# A nanobody at the strand and helix surface of a Mycoplasmatota cytotoxin

A phenylalanine on a strand near the N terminus is the landmark of this site on a cytotoxin from Mycoplasmatota. Aromatic and aliphatic side chains from neighboring helices join it in a hydrophobic patch, with charged residues around the rim.

Target sequence: MRYEILFSSRFKKSFTKLQDAEKKIFYEKLSLFIENHKHPSLRSKKIKGSKILFESSINMSIRIIWTYHDENLIIKLDIGHHDILKRL

Starting nanobody: QVQLQESGGGLVQTGGSLRLSCKASGRTSSIKTMAWSRQAPGKQREFVASIVPGISFTYYSGSVKGRFTVSRDNAKETVYLQMNDLKPEDSAVYYCAADTEDRVFVPGGKYDYWGRGTQVTVSS

The predicted pose of the binder on its target:
């Protein structure tokens, strides 16, 4: 089952701060996420201490924070270095 | 209220190219995502491509990836679909769609606004 994906304003703002090389990797991982958000290479997992927030990885340092909104929608909430987890 | 108008459809031989346009009018400042879908006779409407300007991302169905390119005018009122290496199975009515959020893929095609469609026919 594939979900539609919505990007929050916070995600879009954080995205502009990424380097071009990081953006290119994100686009590849986003295509993979669209096909299968549970694909092992994304390293998707629930964030400790949260009932609804998940993280996925695009490389060793960059994380995406996301959540299920309803039965067929995923919202991407933020992207950035691991420190974005501290802002939750 | 947003209105979408597709143009550029027509008859083309296999291997040929066409460029579709979709012009938005009305309250266009609310539009974020634009997309293309298509419907062949007797078949369900299927997703073709989308463009999500908020993250500078384009996404394509597997059947058109590598042959079709979606792009958008910087004024954000017109989206294009460049179709190369056309095949008879690409024959369909092509619909432009628009949404008020940055959305990459919408299962079931529940975009906020839809155009009336333009016919593309690819002959062998």
């Amino acid at each position: 089952m594939r979900y539609e994906i919505l990007f929050s304003s916070r995600f879009k703002k954080s995205f502009t701060k990424l380097q071009d090389a990081e953006k290119k990797i994100f686009y590849e991982k986003l295509s993979l996420f669209i096909e299968n958000h549970k694909h092992p290479s994304l390293r998707s997992k629930k964030i400790k201490g949260s009932k609804i927030l998940f993280e996925s990885s695009i490389n060793m340092s960059i994380r995406i924070i996301w959540t299920y909104h309803d039965e067929n929608l995923i919202i991407k909430l933020d992207i950035g270095h691991h420190d974005i987890l501290k802002r939750l | 209220q947003v209105q979408l108008q597709e143009s550029g459809g027509g008859l083309v031989q296999t291997g040929g190219s066409l460029r579709l346009s979709c012009k938005a009018s009305g309250r266009t400042s609310s539009i974020k995502t634009m997309a293309w879908s298509r419907q062949a006779p007797g078949k369900q409407r299927e997703f073709v491509a989308s463009i999500v300007p908020g993250i500078s991302f384009t996404y394509y169905s597997g059947s058109v990836k590598g042959r079709f390119t979606v792009s958008r005018d910087n004024a954000k009122e017109t989206v294009y679909l460049q179709m190369n290496d056309l095949k008879p199975e690409d024959s369909a009515v092509y619909y432009c769609a628009a949404d008020t959020e940055d959305r990459v893929f919408v299962p079931g095609g529940k975009y906020d606004y839809w155009g009336r469609g333009t016919q593309v026919t690819v002959s062998s």

All structures and binding outcomes here are computed predictions, not measurements. Numbering runs sequentially along each chain, without an antibody scheme.

At the start, the binder's CDR2 lays I55 and F57 on the hydrophobic patch. Its CDR3 follows the target's strand, where binder D102 and V104 form backbone hydrogen bonds with target F7 and I5, respectively. Each trial alters the working design, meaning the best binder so far, and is compared with it.

## The aromatic cluster and the N-terminal strand

Trial 1, I55W+F105M, ranks far lower. Beforehand, binder I55 nestles among target F7, F11, F15 and F26, while binder F105 rests on target R2. Afterward, the model cannot place the binder reliably. Tryptophan may be too bulky for the aromatic cluster, but the two changes cannot be judged separately.

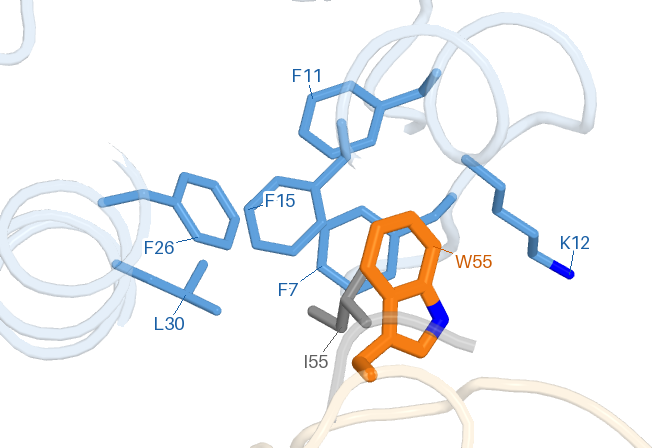
I55W among target F7, F11, K12, F15, F26 and L30, with the old side chain gray, the new one orange and target residues blue. The close-ups each come from a single predicted structure, whose polar contacts are dashed; the text follows the consensus of the predictions, so the two can differ.

In trial 2, G108A is computed to be favorable, and it enters the working design. Neither residue at this CDR3 position makes a lasting contact with the target, so contacts do not explain the gain. Alanine allows fewer backbone conformations than glycine and might steady the loop.

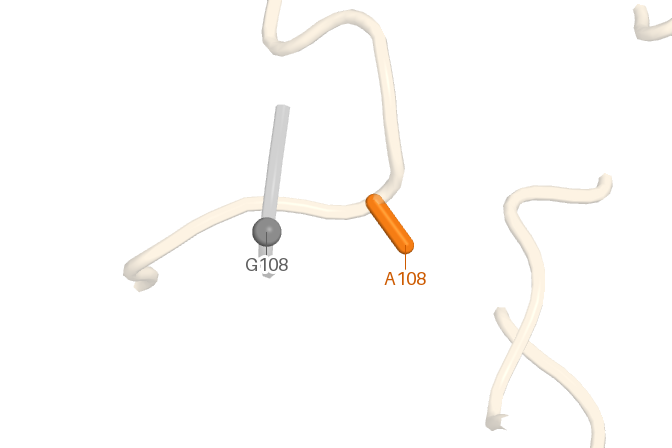
G108A, with the old binder laid onto the new pose and no target residue near enough to draw.

Y59P, in trial 3, ranks far lower. The CDR2 tyrosine lies against target S31 and I34 and hydrogen-bonds to target E35, whereas proline keeps none of this. Proline also lacks a backbone NH and restricts the chain's geometry, so the cost may come from distorting CDR2.

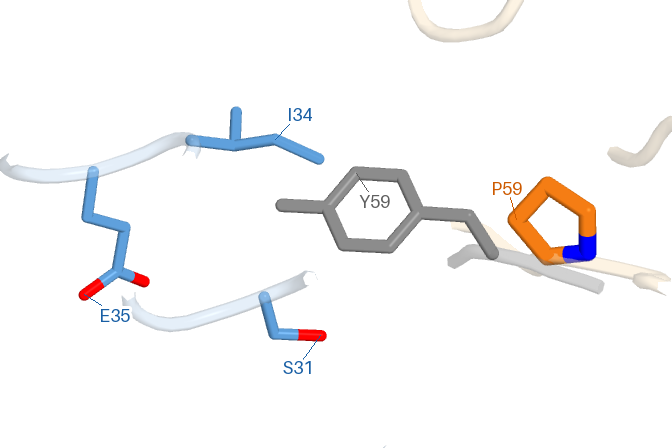
Y59P beside target S31, I34 and E35.

Trial 4 brings F105S+P107N, which ranks higher and is carried forward. Binder F105 by now sits against target E4, and serine keeps that contact. P107 has no consistent partner, while asparagine brushes target R2 and E4. Binder K110 also comes to rest on E4. Polar side chains plausibly suit this charged stretch better than hydrophobic ones, though the credit belongs to the pair.

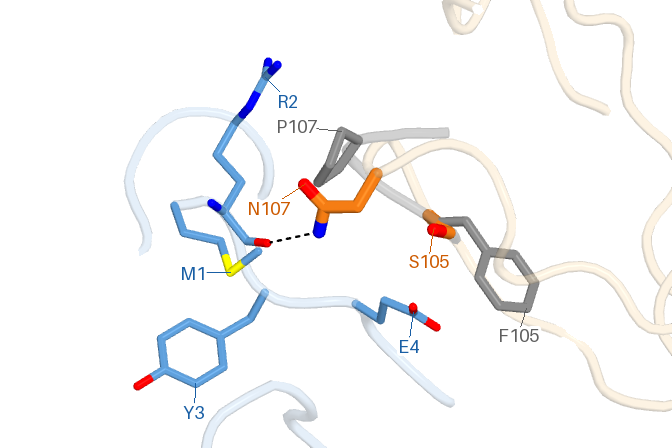
F105S+P107N alongside target M1, R2, Y3 and E4.

## The helix face and the strand's glutamate

With S56N+F57Y, trial 5 ranks about level, and the working design stays as it is. Asparagine retains the hydrogen bond to target Y27, which involves backbone. Tyrosine covers target Y27, L30 and I34 as phenylalanine does, and adds a hydrogen bond to target S31. Meanwhile, target E4 loses its salt bridge with binder R103 and its contact with binder S105, so gains and losses may cancel.

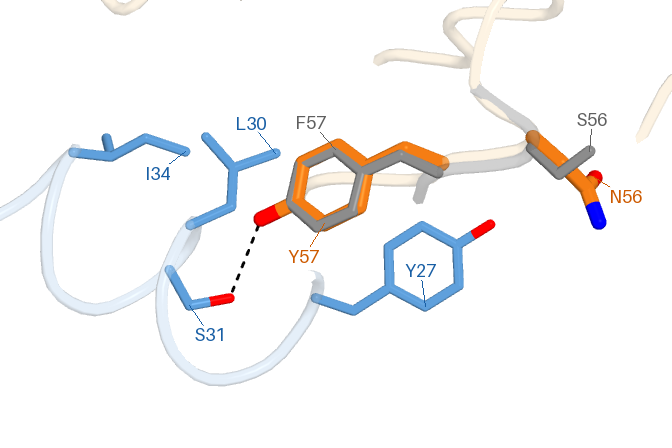
S56N+F57Y against target Y27, L30, S31 and I34.

S105E is computed to be unfavorable in trial 6. Like serine, the glutamate touches target E4, but it brings a negative charge close to that acidic side chain. Repulsion is the likely explanation.

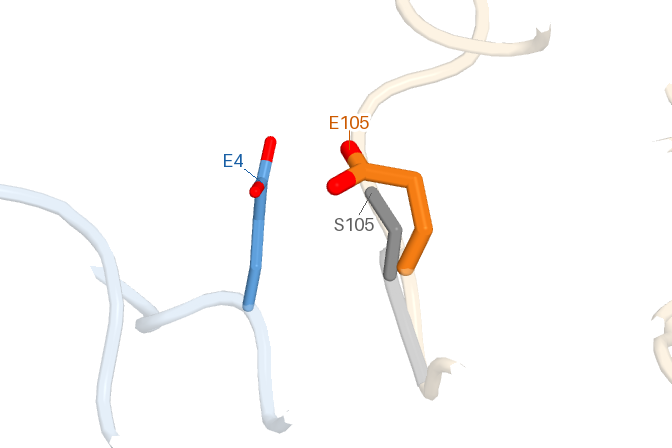
S105E next to target E4.

Trial 7, Y59I, leaves the ranking essentially unchanged and is not kept. Isoleucine gives up the tyrosine's contacts with target S31, I34 and E35. Elsewhere, binder V104 gains contact with target I5, binder I55 slips away from target F11 and F26, and binder D102 loses its backbone bond to target F7. The tyrosine's contacts thus appear dispensable, which points to backbone distortion as the problem with proline.

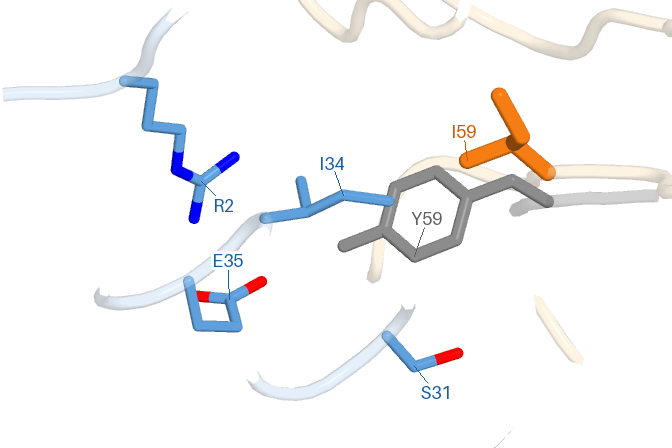
Y59I near target R2, S31, I34 and E35.

F57Y alone, in trial 8, is computed to be neutral, so phenylalanine stays. The ring again covers target Y27, L30 and I34, the hydroxyl reaches target S31, and binder Y59 gains a hydrogen bond to target R2. Extra hydrogen bonds at an exposed edge may do little more than replace bonds to water.

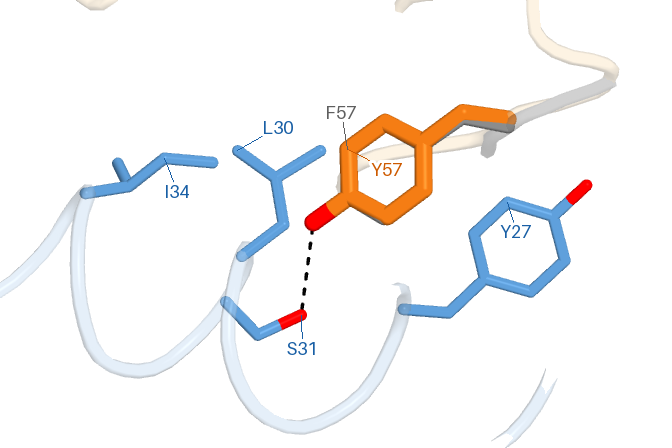
F57Y with target Y27, L30, S31 and I34.

In trial 9, Y59T+V104F ranks far lower. Binder Y59 starts on the helix face, and binder V104 pairs with the backbone of target I5 while its side chain meets target F7 and I34. With both replaced, no dependable binding arrangement emerges. Since position 59 tolerates isoleucine, crowding by phenylalanine at 104 is a reasonable suspicion, but neither change is tested alone.

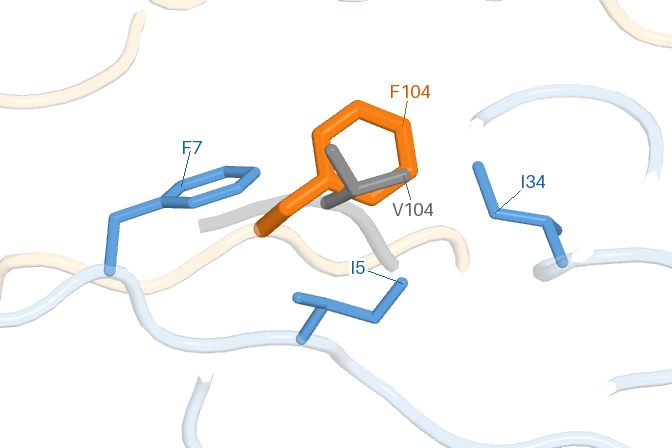
V104F beside target I5, F7 and I34.

Trial 10 is K110N, which makes no appreciable difference to the ranking and is set aside. The CDR3 lysine leans on target E4, and asparagine preserves that contact while adding a hydrogen bond. At this stage, a neutral polar side chain seems to serve as well as a positive one.

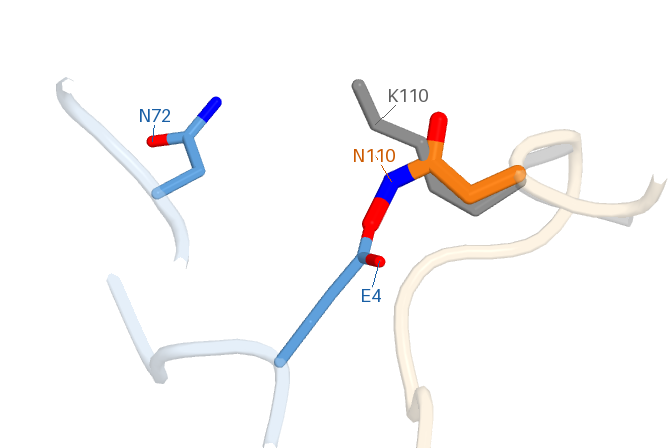
K110N with target E4 and N72.

## The rim of the hydrophobic patch

D102E ranks lower in trial 11. Both acids form a backbone bond with target F7 and a salt bridge with target K12. With glutamate, binder Y59 gains a hydrogen bond to target R2 and binder K32 is no longer near the like-charged K12, but binder I55 loses target F11 and F26. The longer side chain may shift the fit. However, Y59I loses the same I55 contacts without penalty, so they are an incomplete explanation.

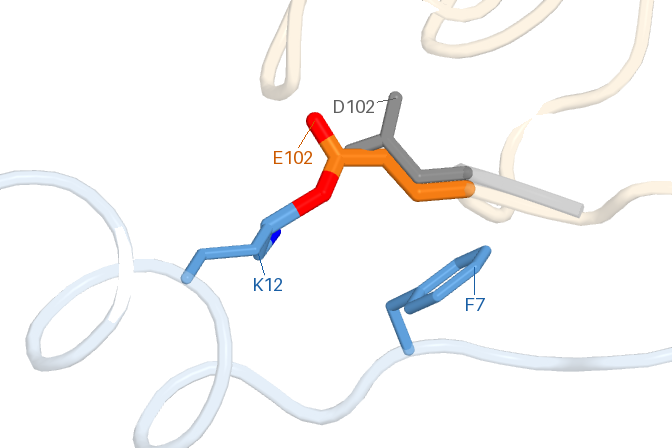
D102E beside target F7 and K12.

For trial 12, S56G, the ranking holds about steady and serine is retained. Glycine still hydrogen-bonds to target Y27, as expected if the binder's backbone supplies the bond. The backbone link between binder D102 and target F7 drops out, at no evident cost.

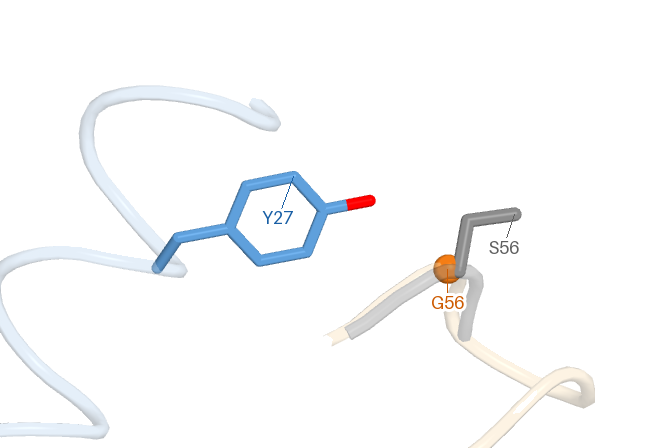
S56G next to target Y27.

S56D is computed to be roughly neutral in trial 13 and is not adopted. Aspartate makes the same backbone bond to target Y27 as serine. With glycine and aspartate both accepted, the side chain at 56 appears to matter little.

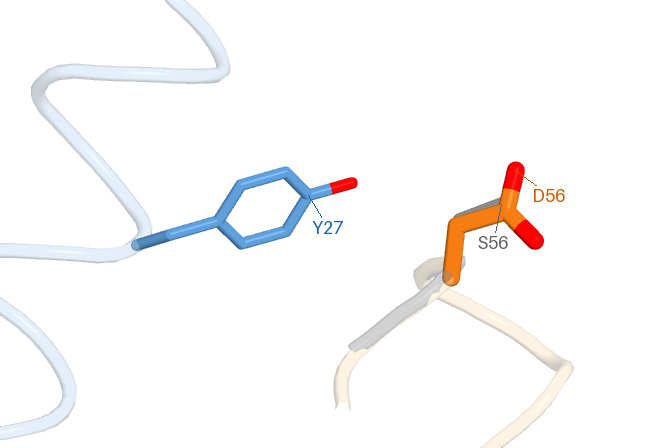
S56D next to target Y27.

## The N terminus and the center of the site

Trial 14, V106E, ranks higher and becomes the working design. The CDR3 valine rests on target R2, whereas glutamate lies against target M1. Target E4 trades its salt bridge with binder R103 for one with binder K110. R103 also loses its packing on target L6, and binder Y59 its hydrogen bond to target E35. An acid may suit the positive surroundings of the N terminus and R2, although E106 forms no predicted salt bridge itself.

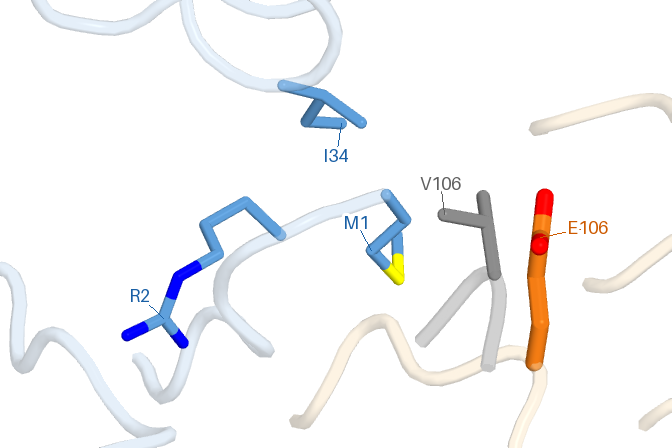
V106E near target M1, R2 and I34.

The pair G54L+N107D is computed to be unfavorable in trial 15. In CDR2, G54 only grazes target K12, and leucine presses against it, while binder I55 loses target F11 and binder S56 loses its bond to target Y27. In CDR3, aspartate turns a faint contact with target E4 into a meeting of like charges. That repulsion would echo S105E, but a displaced CDR2 could also be responsible.

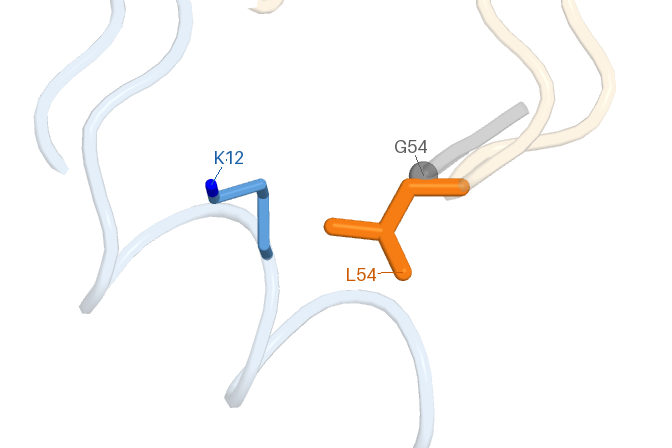
G54L against target K12.

In trial 16, R103Q ranks lower. The arginine now only skims target E4, I5 and L6, whereas glutamine settles on L6. Binder V104 also gains contact with target F7, and binder N107 a hydrogen bond to E4. These added contacts do not explain the decline. Arginine's positive charge may help at a distance, near target E4 and the binder's own acidic CDR3 residues.

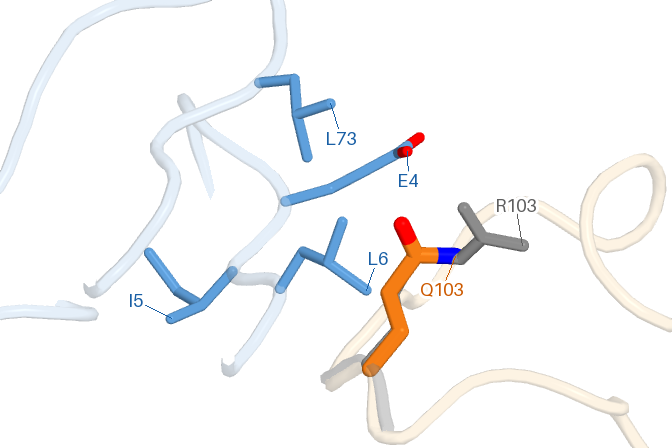
R103Q beside target E4, I5, L6 and L73.

I55Q, in trial 17, is computed to be strongly unfavorable. Glutamine keeps the backbone bond to target Y27 and still touches target F7 and F15, but loses isoleucine's contacts with target F11 and F26. Binder S56 also loses its bond to Y27. Binder V104 gains contact with target I5 and binder K32 is no longer near target K12, without rescuing the design. Placing a polar amide among aromatic rings probably costs hydration that the pocket cannot repay.

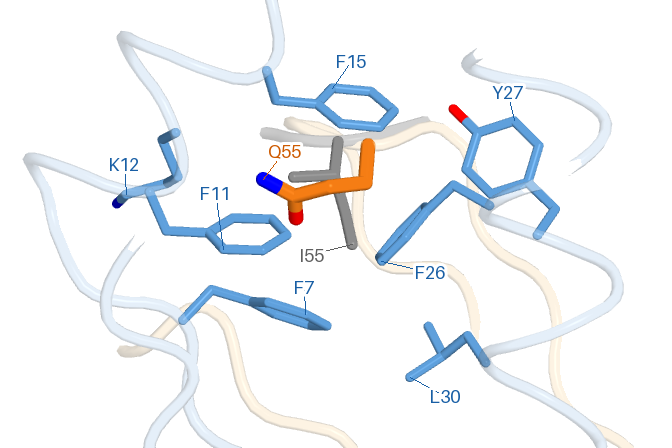
I55Q among target F7, F11, K12, F15, F26, Y27 and L30.

## The whole interface

The best design overall comes from trial 14 and carries F105S+V106E+P107N+G108A, all in CDR3. It ranks far higher than the starting nanobody, and its interface is predicted with confidence.

Final nanobody: QVQLQESGGGLVQTGGSLRLSCKASGRTSSIKTMAWSRQAPGKQREFVASIVPGISFTYYSGSVKGRFTVSRDNAKETVYLQMNDLKPEDSAVYYCAADTEDRVSENAGKYDYWGRGTQVTVSS

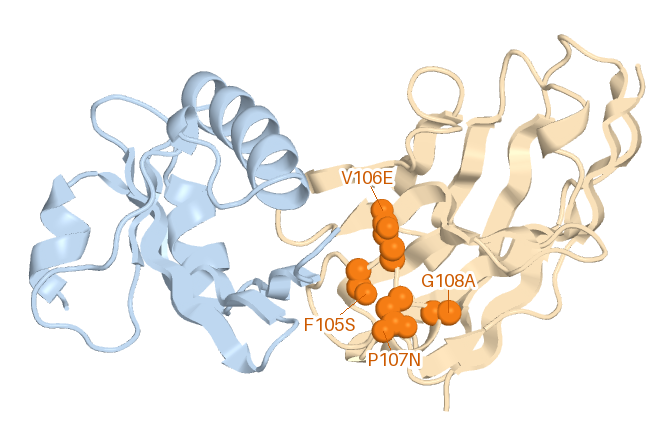
The final complex, with the target pale blue, the binder pale orange and side chains that differ from the start as orange spheres.

The predictions favor a compact hydrophobic side chain at binder position 55, where isoleucine fits among target F7, F11, F15 and F26. Beside it, either phenylalanine or tyrosine at 57 covers target Y27, L30 and I34. Position 56 accepts several small residues, and 59 takes tyrosine or isoleucine.

Along the target's strand, they favor keeping binder D102 and V104 in backbone register, with the shorter acid facing target K12 and arginine retained at 103. The rest of CDR3 does best with a mostly polar surface: S105 and K110 against target E4, neutral N107 nearby and E106 by target M1. Alanine is preferred over glycine at 108, despite lying off the interface.

The predictions argue against glutamine at 55, proline at 59 and an acid at 105, close to target E4. Added bulk at 54, 55 or 104 and an acid at 107 also deserve caution, though each appears only as part of a pair.